Nanobody design against a DUF2019 domain-containing protein from Bacteroidota

Target sequence: MKKIVDIETALKMFEDASITQVESTENGNYKVGNKNYEKVINAASFLKSQNSIESLFQLLDHQHKGPRLWSACYILHLDEKKAIKVLKEISKQAGIIGSTAEITLDEWKKGNLTFL

Starting nanobody, numbered sequentially along the chain: EVQLVESGGGLVQAGDSLRLSCTASGRIFSNSLFAWFRQAPGKEREFVSVINWKSGSADYADSVRGRFSISADSAKNTVYLQMNSLKPEDTAVYYCAVIQMEKRSDSSAVYWYEHWGQGTQVTVSS

Predicted complex (target, then binder):
Amino acid sequence: MKKIVDIETALKMFEDASITQVESTENGNYKVGNKNYEKVINAASFLKSQNSIESLFQLLDHQHKGPRLWSACYILHLDEKKAIKVLKEISKQAGIIGSTAEITLDEWKKGNLTFL
Amino acid sequence: EVQLVESGGGLVQAGDSLRLSCTASGRIFSNSLFAWFRQAPGKEREFVSVINWKSGSADYADSVRGRFSISADSAKNTVYLQMNSLKPEDTAVYYCAVIQMEKRSDSSAVYWYEHWGQGTQVTVSS
């Protein structure tokens, strides 16, 4: 399995896997999408274990919607206002990823949403 | 284990209508998305439509907007794709998918999962 050895490697994996996950899901390539979603989770888990989940803030303004979507999910508990703004922008987009953001916002409003 | 079975495909003429069904078994949560994708020979699979299972809110690819309508019947655990004014370019295998948050048994956190059907063929002749 891929080895995450520091915060910088985890951030790179998070970024790259977020891009591939979103593009794969939009094309219905669920095997690649699911594989890359696991990489996003593993990278986020490493960052949490290093008390460094806040390093995901730098991905909230990424040019690609993948890193923005997934980083916003983990940032909800740290800076609700910024994360909601990003998720609302993504939720206006057509397709699966926009609907994913919409559901995330709805579940967040209900409380008890935890990604890690 | 979520399983999806598509049905309703067939051979029709341009201008005809068809209704596809996607019936789910297993645990479907209220906050799930059902989606239709299609794949024509030699082409990449493409998004067709998505519906929020709970709210009924729907979205469509531009190529089908106004002609296709997605709906849900929670009593039958079924999502429908009503396809009107069919064109030869709508010829494809149509796939149903459900995308939902699920807890893993070893975590309090939620994770996104995708479950897919095997597809149903739609052929539109001129």
């Amino acid at each position: 399995m891929k080895k995450i050895v520091d915060i910088e490697t985890a951030l790179k994996m998070f970024e790259d896997a977020s891009i591939t996950q979103v593009e794969s899901t939009e094309n219905g390539n669920y095997k690649v999408g699911n594989k890359n979603y696991e990489k996003v989770i593993n990278a986020a888990s490493f960052l949490k274990s290093q008390n460094s989940i806040e390093s995901l803030f730098q991905l909230l303004d990424h040019q690609h919607k993948g890193p923005r979507l997934w980083s916003a999910c983990y940032i909800l508990h740290l800076d609700e206002k910024k994360a909601i703004k990003v998720l609302k922008e993504i939720s206006k987009q057509a397709g699966i990823i926009g609907s994913t953001a919409e559901i995330t916002l709805d579940e967040w409003k209900k409380g008890n949403l935890t990604f890690l | 284990e979520v399983q999806l079975v598509e049905s309703g495909g067939g051979l029709v003429q341009a201008g005809d209508s068809l209704r596809l069904s996607c019936t789910a078994s297993g645990r479907i949560f209220s906050n799930s998305l059902f989606a239709w994708f299609r794949q024509a020979p030699g082409k990449e699979r493409e998004f067709v439509s998505v519906i929020n299972w709970k709210s009924g809110s729907a979205d469509y690819a531009d190529s089908v907007r106004g002609r296709f309508s997605i709906s849900a019947d929670s009593a039958k655990n079924t999502v429908y794709l009503q396809m009107n004014s069919l064109k030869p370019e709508d010829t494809a295998v149509y796939y149903c998918a459900v995308i939902q948050m699920e807890k893993r048994s070893d975590s309090s956190a939620v994770y996104w999962y995708e479950h897919w059907g095997q597809g149903t063929q739609v052929t539109v002749s001129s």

Every structure and binding outcome here is a computational prediction, not a measurement.

1. Engineered into the starting binder's CDR3, tyrosine in place of Ile99 and asparagine in place of Val110 tighten predicted binding. Tyr99 still rests on target Ile96. Asn110 keeps the main-chain pairing with target Thr114, adds a hydrogen bond to that backbone, and shifts its packing from target Phe115 to Leu113. The added bond may help, though neither mutation is tested alone. This candidate becomes the running best.

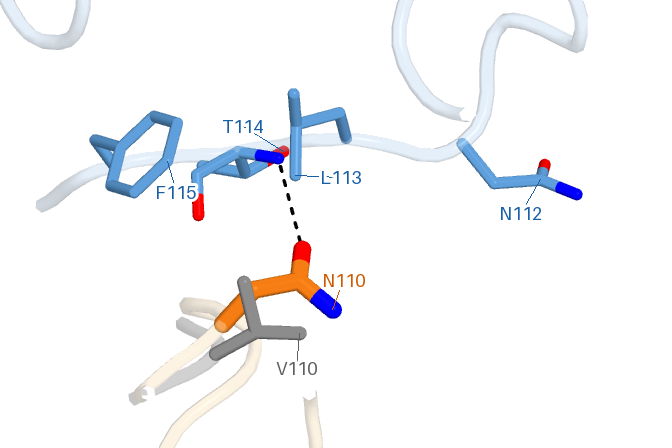
Asparagine (orange) in place of binder Val110 (gray), with target Asn112, Leu113, Thr114 and Phe115 (blue). Each close-up shows one of several predicted models, with close polar atoms joined by dashes; some don't hold up in repeat predictions, and the text doesn't count them.

2. I'd call lysines in place of Tyr111 and Trp112, in CDR3, a predicted loser for binding. Tyr111 lies against target Ile41, while Trp112 nestles among target Tyr37, Trp70, Thr100 and Ile103. The lysines only graze the surface, probably because flexible, charged chains substitute poorly for rings on this largely hydrophobic patch.

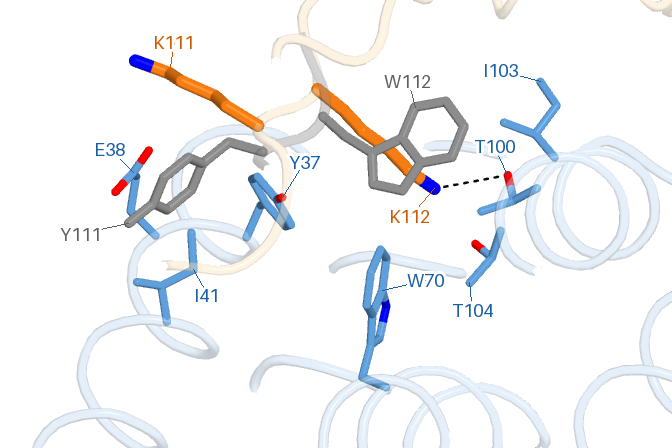
Lysines in place of binder Tyr111 and Trp112, with target Tyr37, Ile41, Trp70 and Ile103.

3. The candidate with threonine in place of Asn31 (CDR1) and leucine in place of Met101 (CDR3) is predicted to bind about as tightly as the running best. Thr31 stays against target Ile103 and Glu107 but drops the hydrogen bond to Glu107, and Leu101 sits more lightly on target Ile103 and Leu113. Neither mutation is kept.

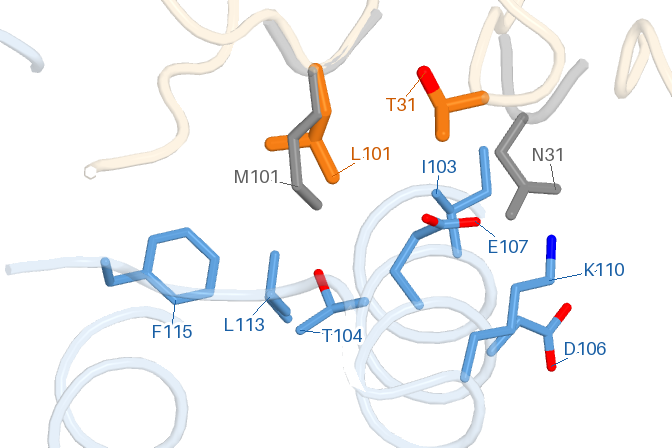
Threonine in place of binder Asn31 and leucine in place of Met101, with target Ile103, Glu107 and Leu113.

4. The sequence containing valine in place of Asn52 (CDR2) and glutamate in place of Trp112 is modelled to bind more loosely. Val52 gains packing against target Ile103, but Glu112 gives up the tryptophan's hydrophobic contacts and its backbone hydrogen bond to target Tyr37. Losing the ring is the likelier cause.

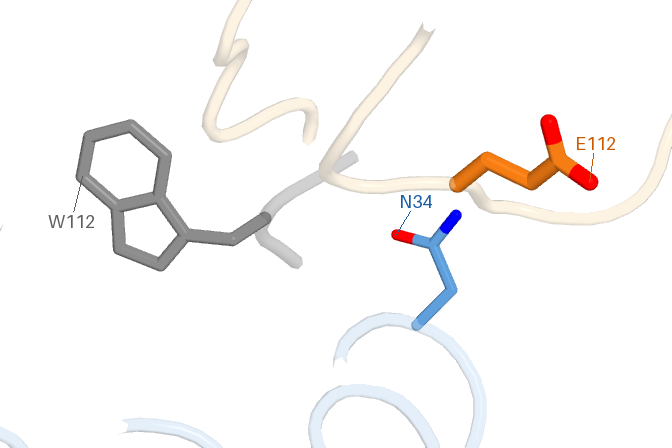
Glutamate in place of binder Trp112, with target Asn34 and the old binder overlaid on the new pose.

5. Change: arginine in place of Ser57 (CDR2), leucine in place of Met101 and arginine in place of Tyr111. Predicted hold on the target: tighter. Arg57 forms a salt bridge with target Glu102, where serine had no steady partner. Arg111 bridges to target Glu38 while retaining the contact with Ile41, and Leu101 meets target Glu107, Leu113 and Phe115. The charge pairs plausibly drive the gain, though none is isolated. All three mutations carry forward.

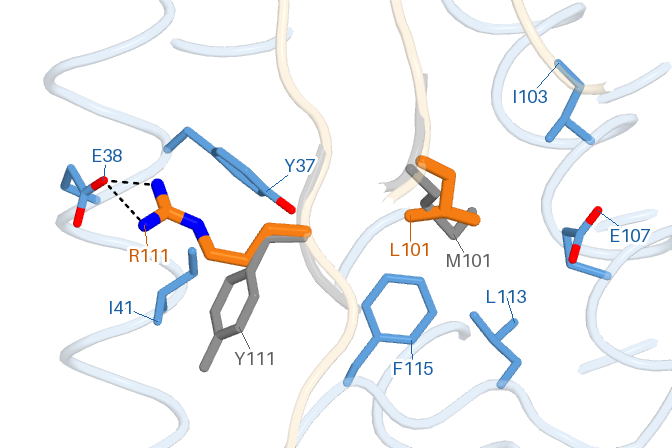
Leucine in place of binder Met101 and arginine in place of Tyr111, with target Glu38, Ile41 and Leu113.

6. Relative to the running best, aspartate in place of Arg111 and phenylalanine in place of Trp112 greatly weaken the predicted association. Asp111 hydrogen-bonds to target Tyr37 but loses Glu38 and Ile41. Phe112 retains much of the hydrophobic patch but lets go of target Tyr37. The reversed charge and the smaller ring may both contribute.

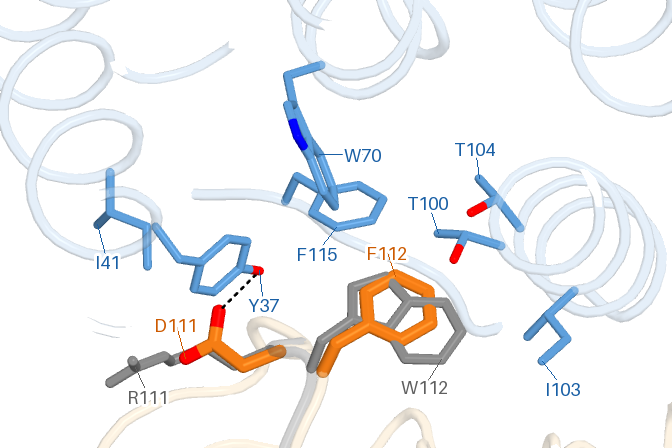
Aspartate in place of binder Arg111 and phenylalanine in place of Trp112, with target Tyr37, Ile41 and Trp70.

7. Engineered into the running best, valine in place of Leu101 and arginine in place of Asn110 loosen predicted binding. The shorter valine no longer reaches target Glu107, Leu113 or Phe115, and Arg110 loses the hydrogen bonds to target Thr114. Binder Ala109 also leaves target Phe115 and Leu116, suggesting that CDR3 peels away from the target's tail.

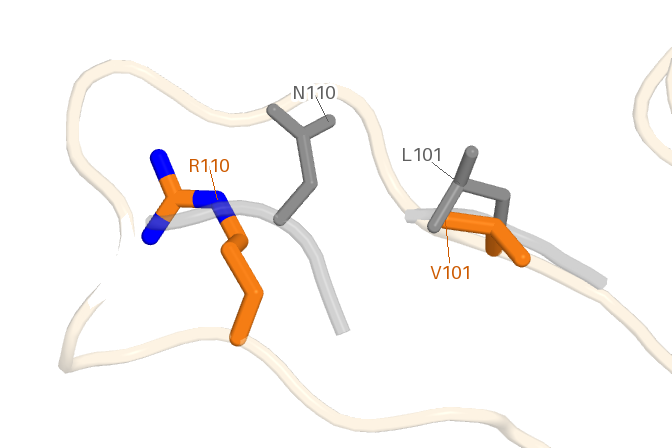
Valine in place of binder Leu101 and arginine in place of Asn110, with the old binder overlaid on the new pose.

8. I'd call aspartate in place of Ala35 (CDR1) with arginine in place of Glu114 (CDR3) a loser for computed binding. Arg114 forfeits the hydrogen bond to target Asn34, and Asp35, like alanine, only brushes target Ile96. Framework Phe47 and Trp116 lose contact with target Gly95 and Gly28, respectively. New charges beside the target's nonpolar Ile96 may also be costly.

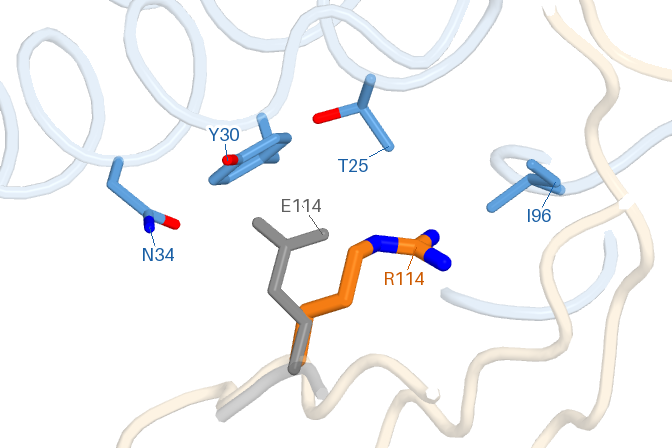
Arginine in place of binder Glu114, with target Thr25, Tyr30, Asn34 and Ile96.

9. The candidate with serine in place of Arg111 and tyrosine in place of Glu114 is predicted to bind far less tightly than the running best. Ser111 touches target Tyr37 but loses Glu38 and Ile41. Tyr114 trades the bond to target Asn34 for one to Thr25's backbone, plus packing against Thr25 and Tyr30. As in candidate 6, a large drop accompanies removal of Arg111, though the partner mutation may share the blame.

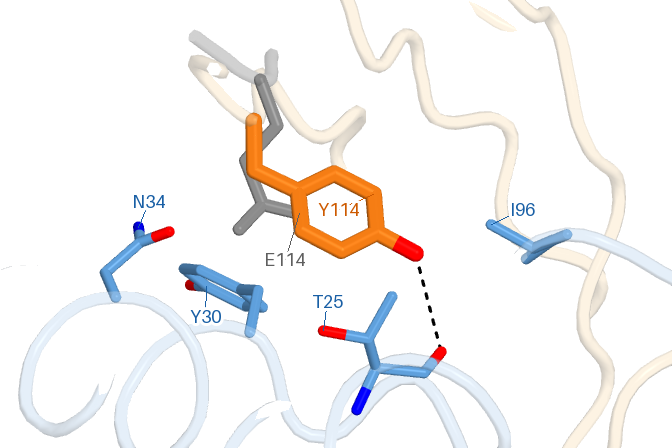
Tyrosine in place of binder Glu114, with target Thr25, Tyr30 and Asn34.

10. The sequence containing isoleucine in place of Asn52 and asparagine in place of Lys54, both in CDR2, binds with about unchanged predicted tightness. Ile52 exchanges a hydrogen bond to target Glu102 for packing against Ser99, Glu102 and Ile103. Asn54 removes a like charge near target Lys110 but finds no partner. Neither is kept.

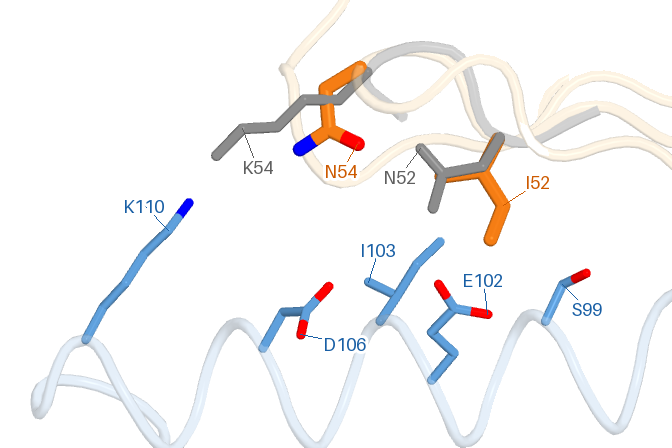
Isoleucine in place of binder Asn52 and asparagine in place of Lys54, with target Ser99, Glu102 and Lys110.

11. Change: alanine in place of Ser32 and isoleucine in place of Leu33, in CDR1. Predicted hold on the target: tighter. Their own contacts do not explain this, since Ala32 has no steady partner and Ile33 meets target Ser99 and Ile103 as leucine did. The effect may be indirect: binder Ser30 and Asn52 gain hydrogen bonds to target Lys110 and Ser99, respectively, although binder Asn31 loses its bond to target Glu107. Both mutations carry forward.

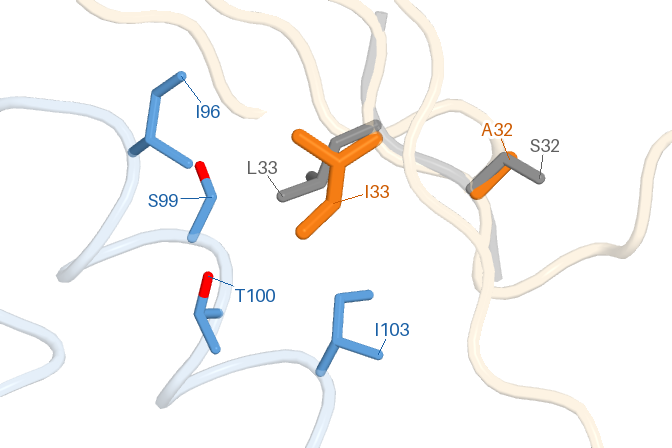
Alanine in place of binder Ser32 and isoleucine in place of Leu33, with target Ser99 and Ile103.

12. Relative to the running best, methionine in place of Ile33 and tyrosine in place of Ser55 (CDR2) leave the predicted association about the same. Met33 additionally reaches target Ile96 and Thr100, while Tyr55 only skims target Asp106. The recently gained bonds to target Lys110 and Ser99 disappear, perhaps offsetting the extra packing. The running best stands.

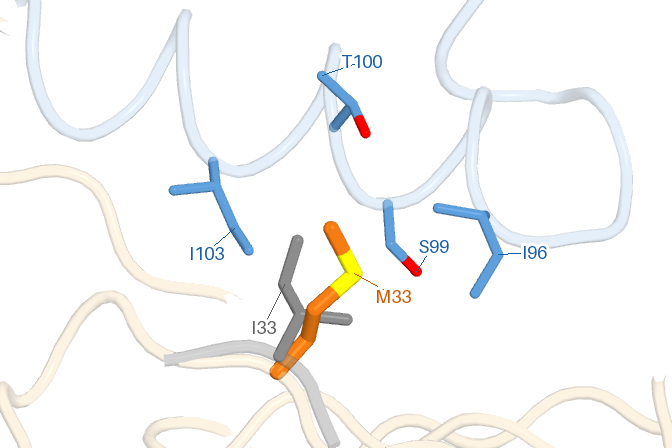
Methionine in place of binder Ile33, with target Ile96, Ser99, Thr100 and Ile103.

13. Engineered into the running best's CDR2, tyrosine in place of Asn52 and phenylalanine in place of Asp59 loosen modelled binding. Tyr52 hydrogen-bonds to target Asp106 instead of Ser99 and Glu102. Phe59 stays on target Ala94 but loses the bond to Gly95's backbone, and binder Arg57 loses its bond to target Gln93. Since position 52 tolerated isoleucine, disturbance of this target loop seems a likely cause.

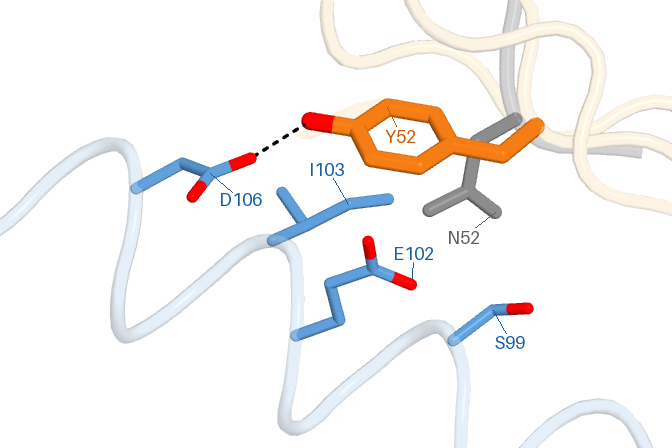
Tyrosine in place of binder Asn52, with target Ser99, Glu102, Ile103 and Asp106.

14. I'd call tyrosine in place of Asn110 with asparagine in place of Glu114 neutral for predicted binding. Tyr110 preserves the main-chain pairing with target Thr114, and Asn114 still bonds to target Asn34, suggesting that this contact needs no charge. Neither is kept.

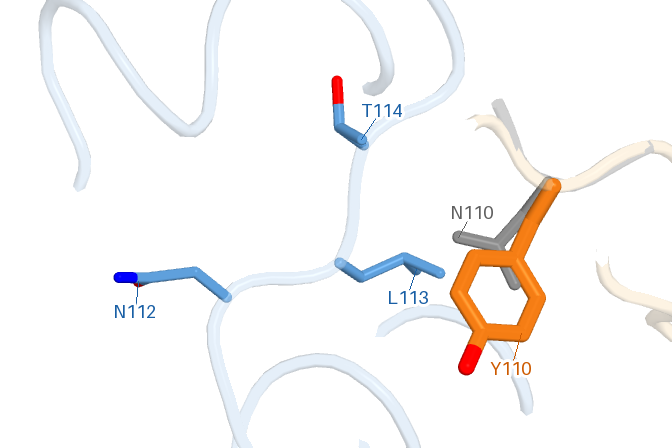
Tyrosine in place of binder Asn110, with target Asn112, Leu113 and Thr114.

15. The candidate with phenylalanine in place of Lys103 and lysine in place of Ser108, both in CDR3, is expected to bind about as tightly as the running best. Old and new side chains at most graze the target's tail around Thr114, which probably explains the indifference. Neither is kept.

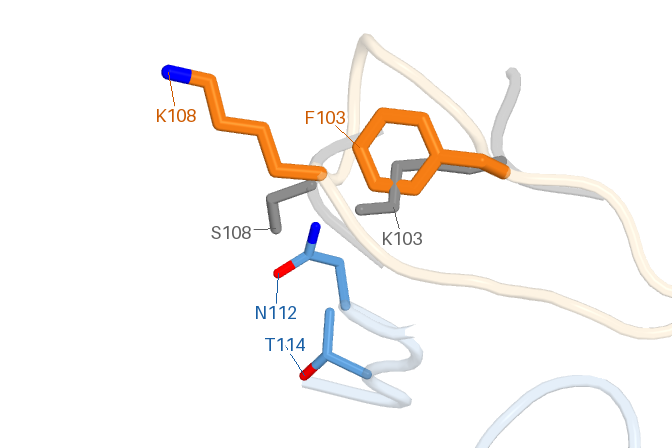
Phenylalanine in place of binder Lys103 and lysine in place of Ser108, with target Asn112 and Thr114.

The best design overall is candidate 11, which includes the mutations of candidates 1 and 5 and is predicted to bind far better than the start: EVQLVESGGGLVQAGDSLRLSCTASGRIFSNAIFAWFRQAPGKEREFVSVINWKSGRADYADSVRGRFSISADSAKNTVYLQMNSLKPEDTAVYYCAVYQLEKRSDSSANRWYEHWGQGTQVTVSS

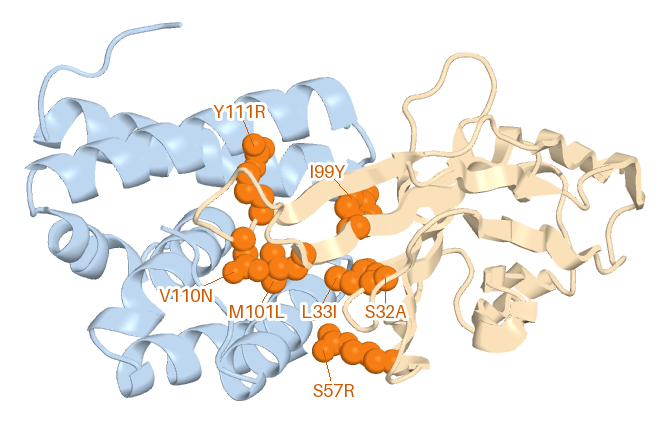
The final complex, with the target pale blue, the binder pale orange and side chains differing from the start as orange spheres.

The predictions favor a binder with tryptophan at 112, covering the patch around target Trp70, and arginines at 111 and 57, pairing with target Glu38 and Glu102. They favor holding the target's tail with leucine at binder position 101 and a residue at 110, such as asparagine, that preserves main-chain pairing with target Thr114. Binder positions 59 and 114 appear to suit compact hydrogen-bonding side chains, and 33 a hydrophobic one, while aromatic Phe37, Phe47 and Tyr99 surround target Ile96.

They disfavor charge at binder position 112, short polar residues at 111, and combinations that detach CDR3 from the tail or disturb the loop around target Gly95. Because mutations always come in groups here, each single-position preference remains an inference.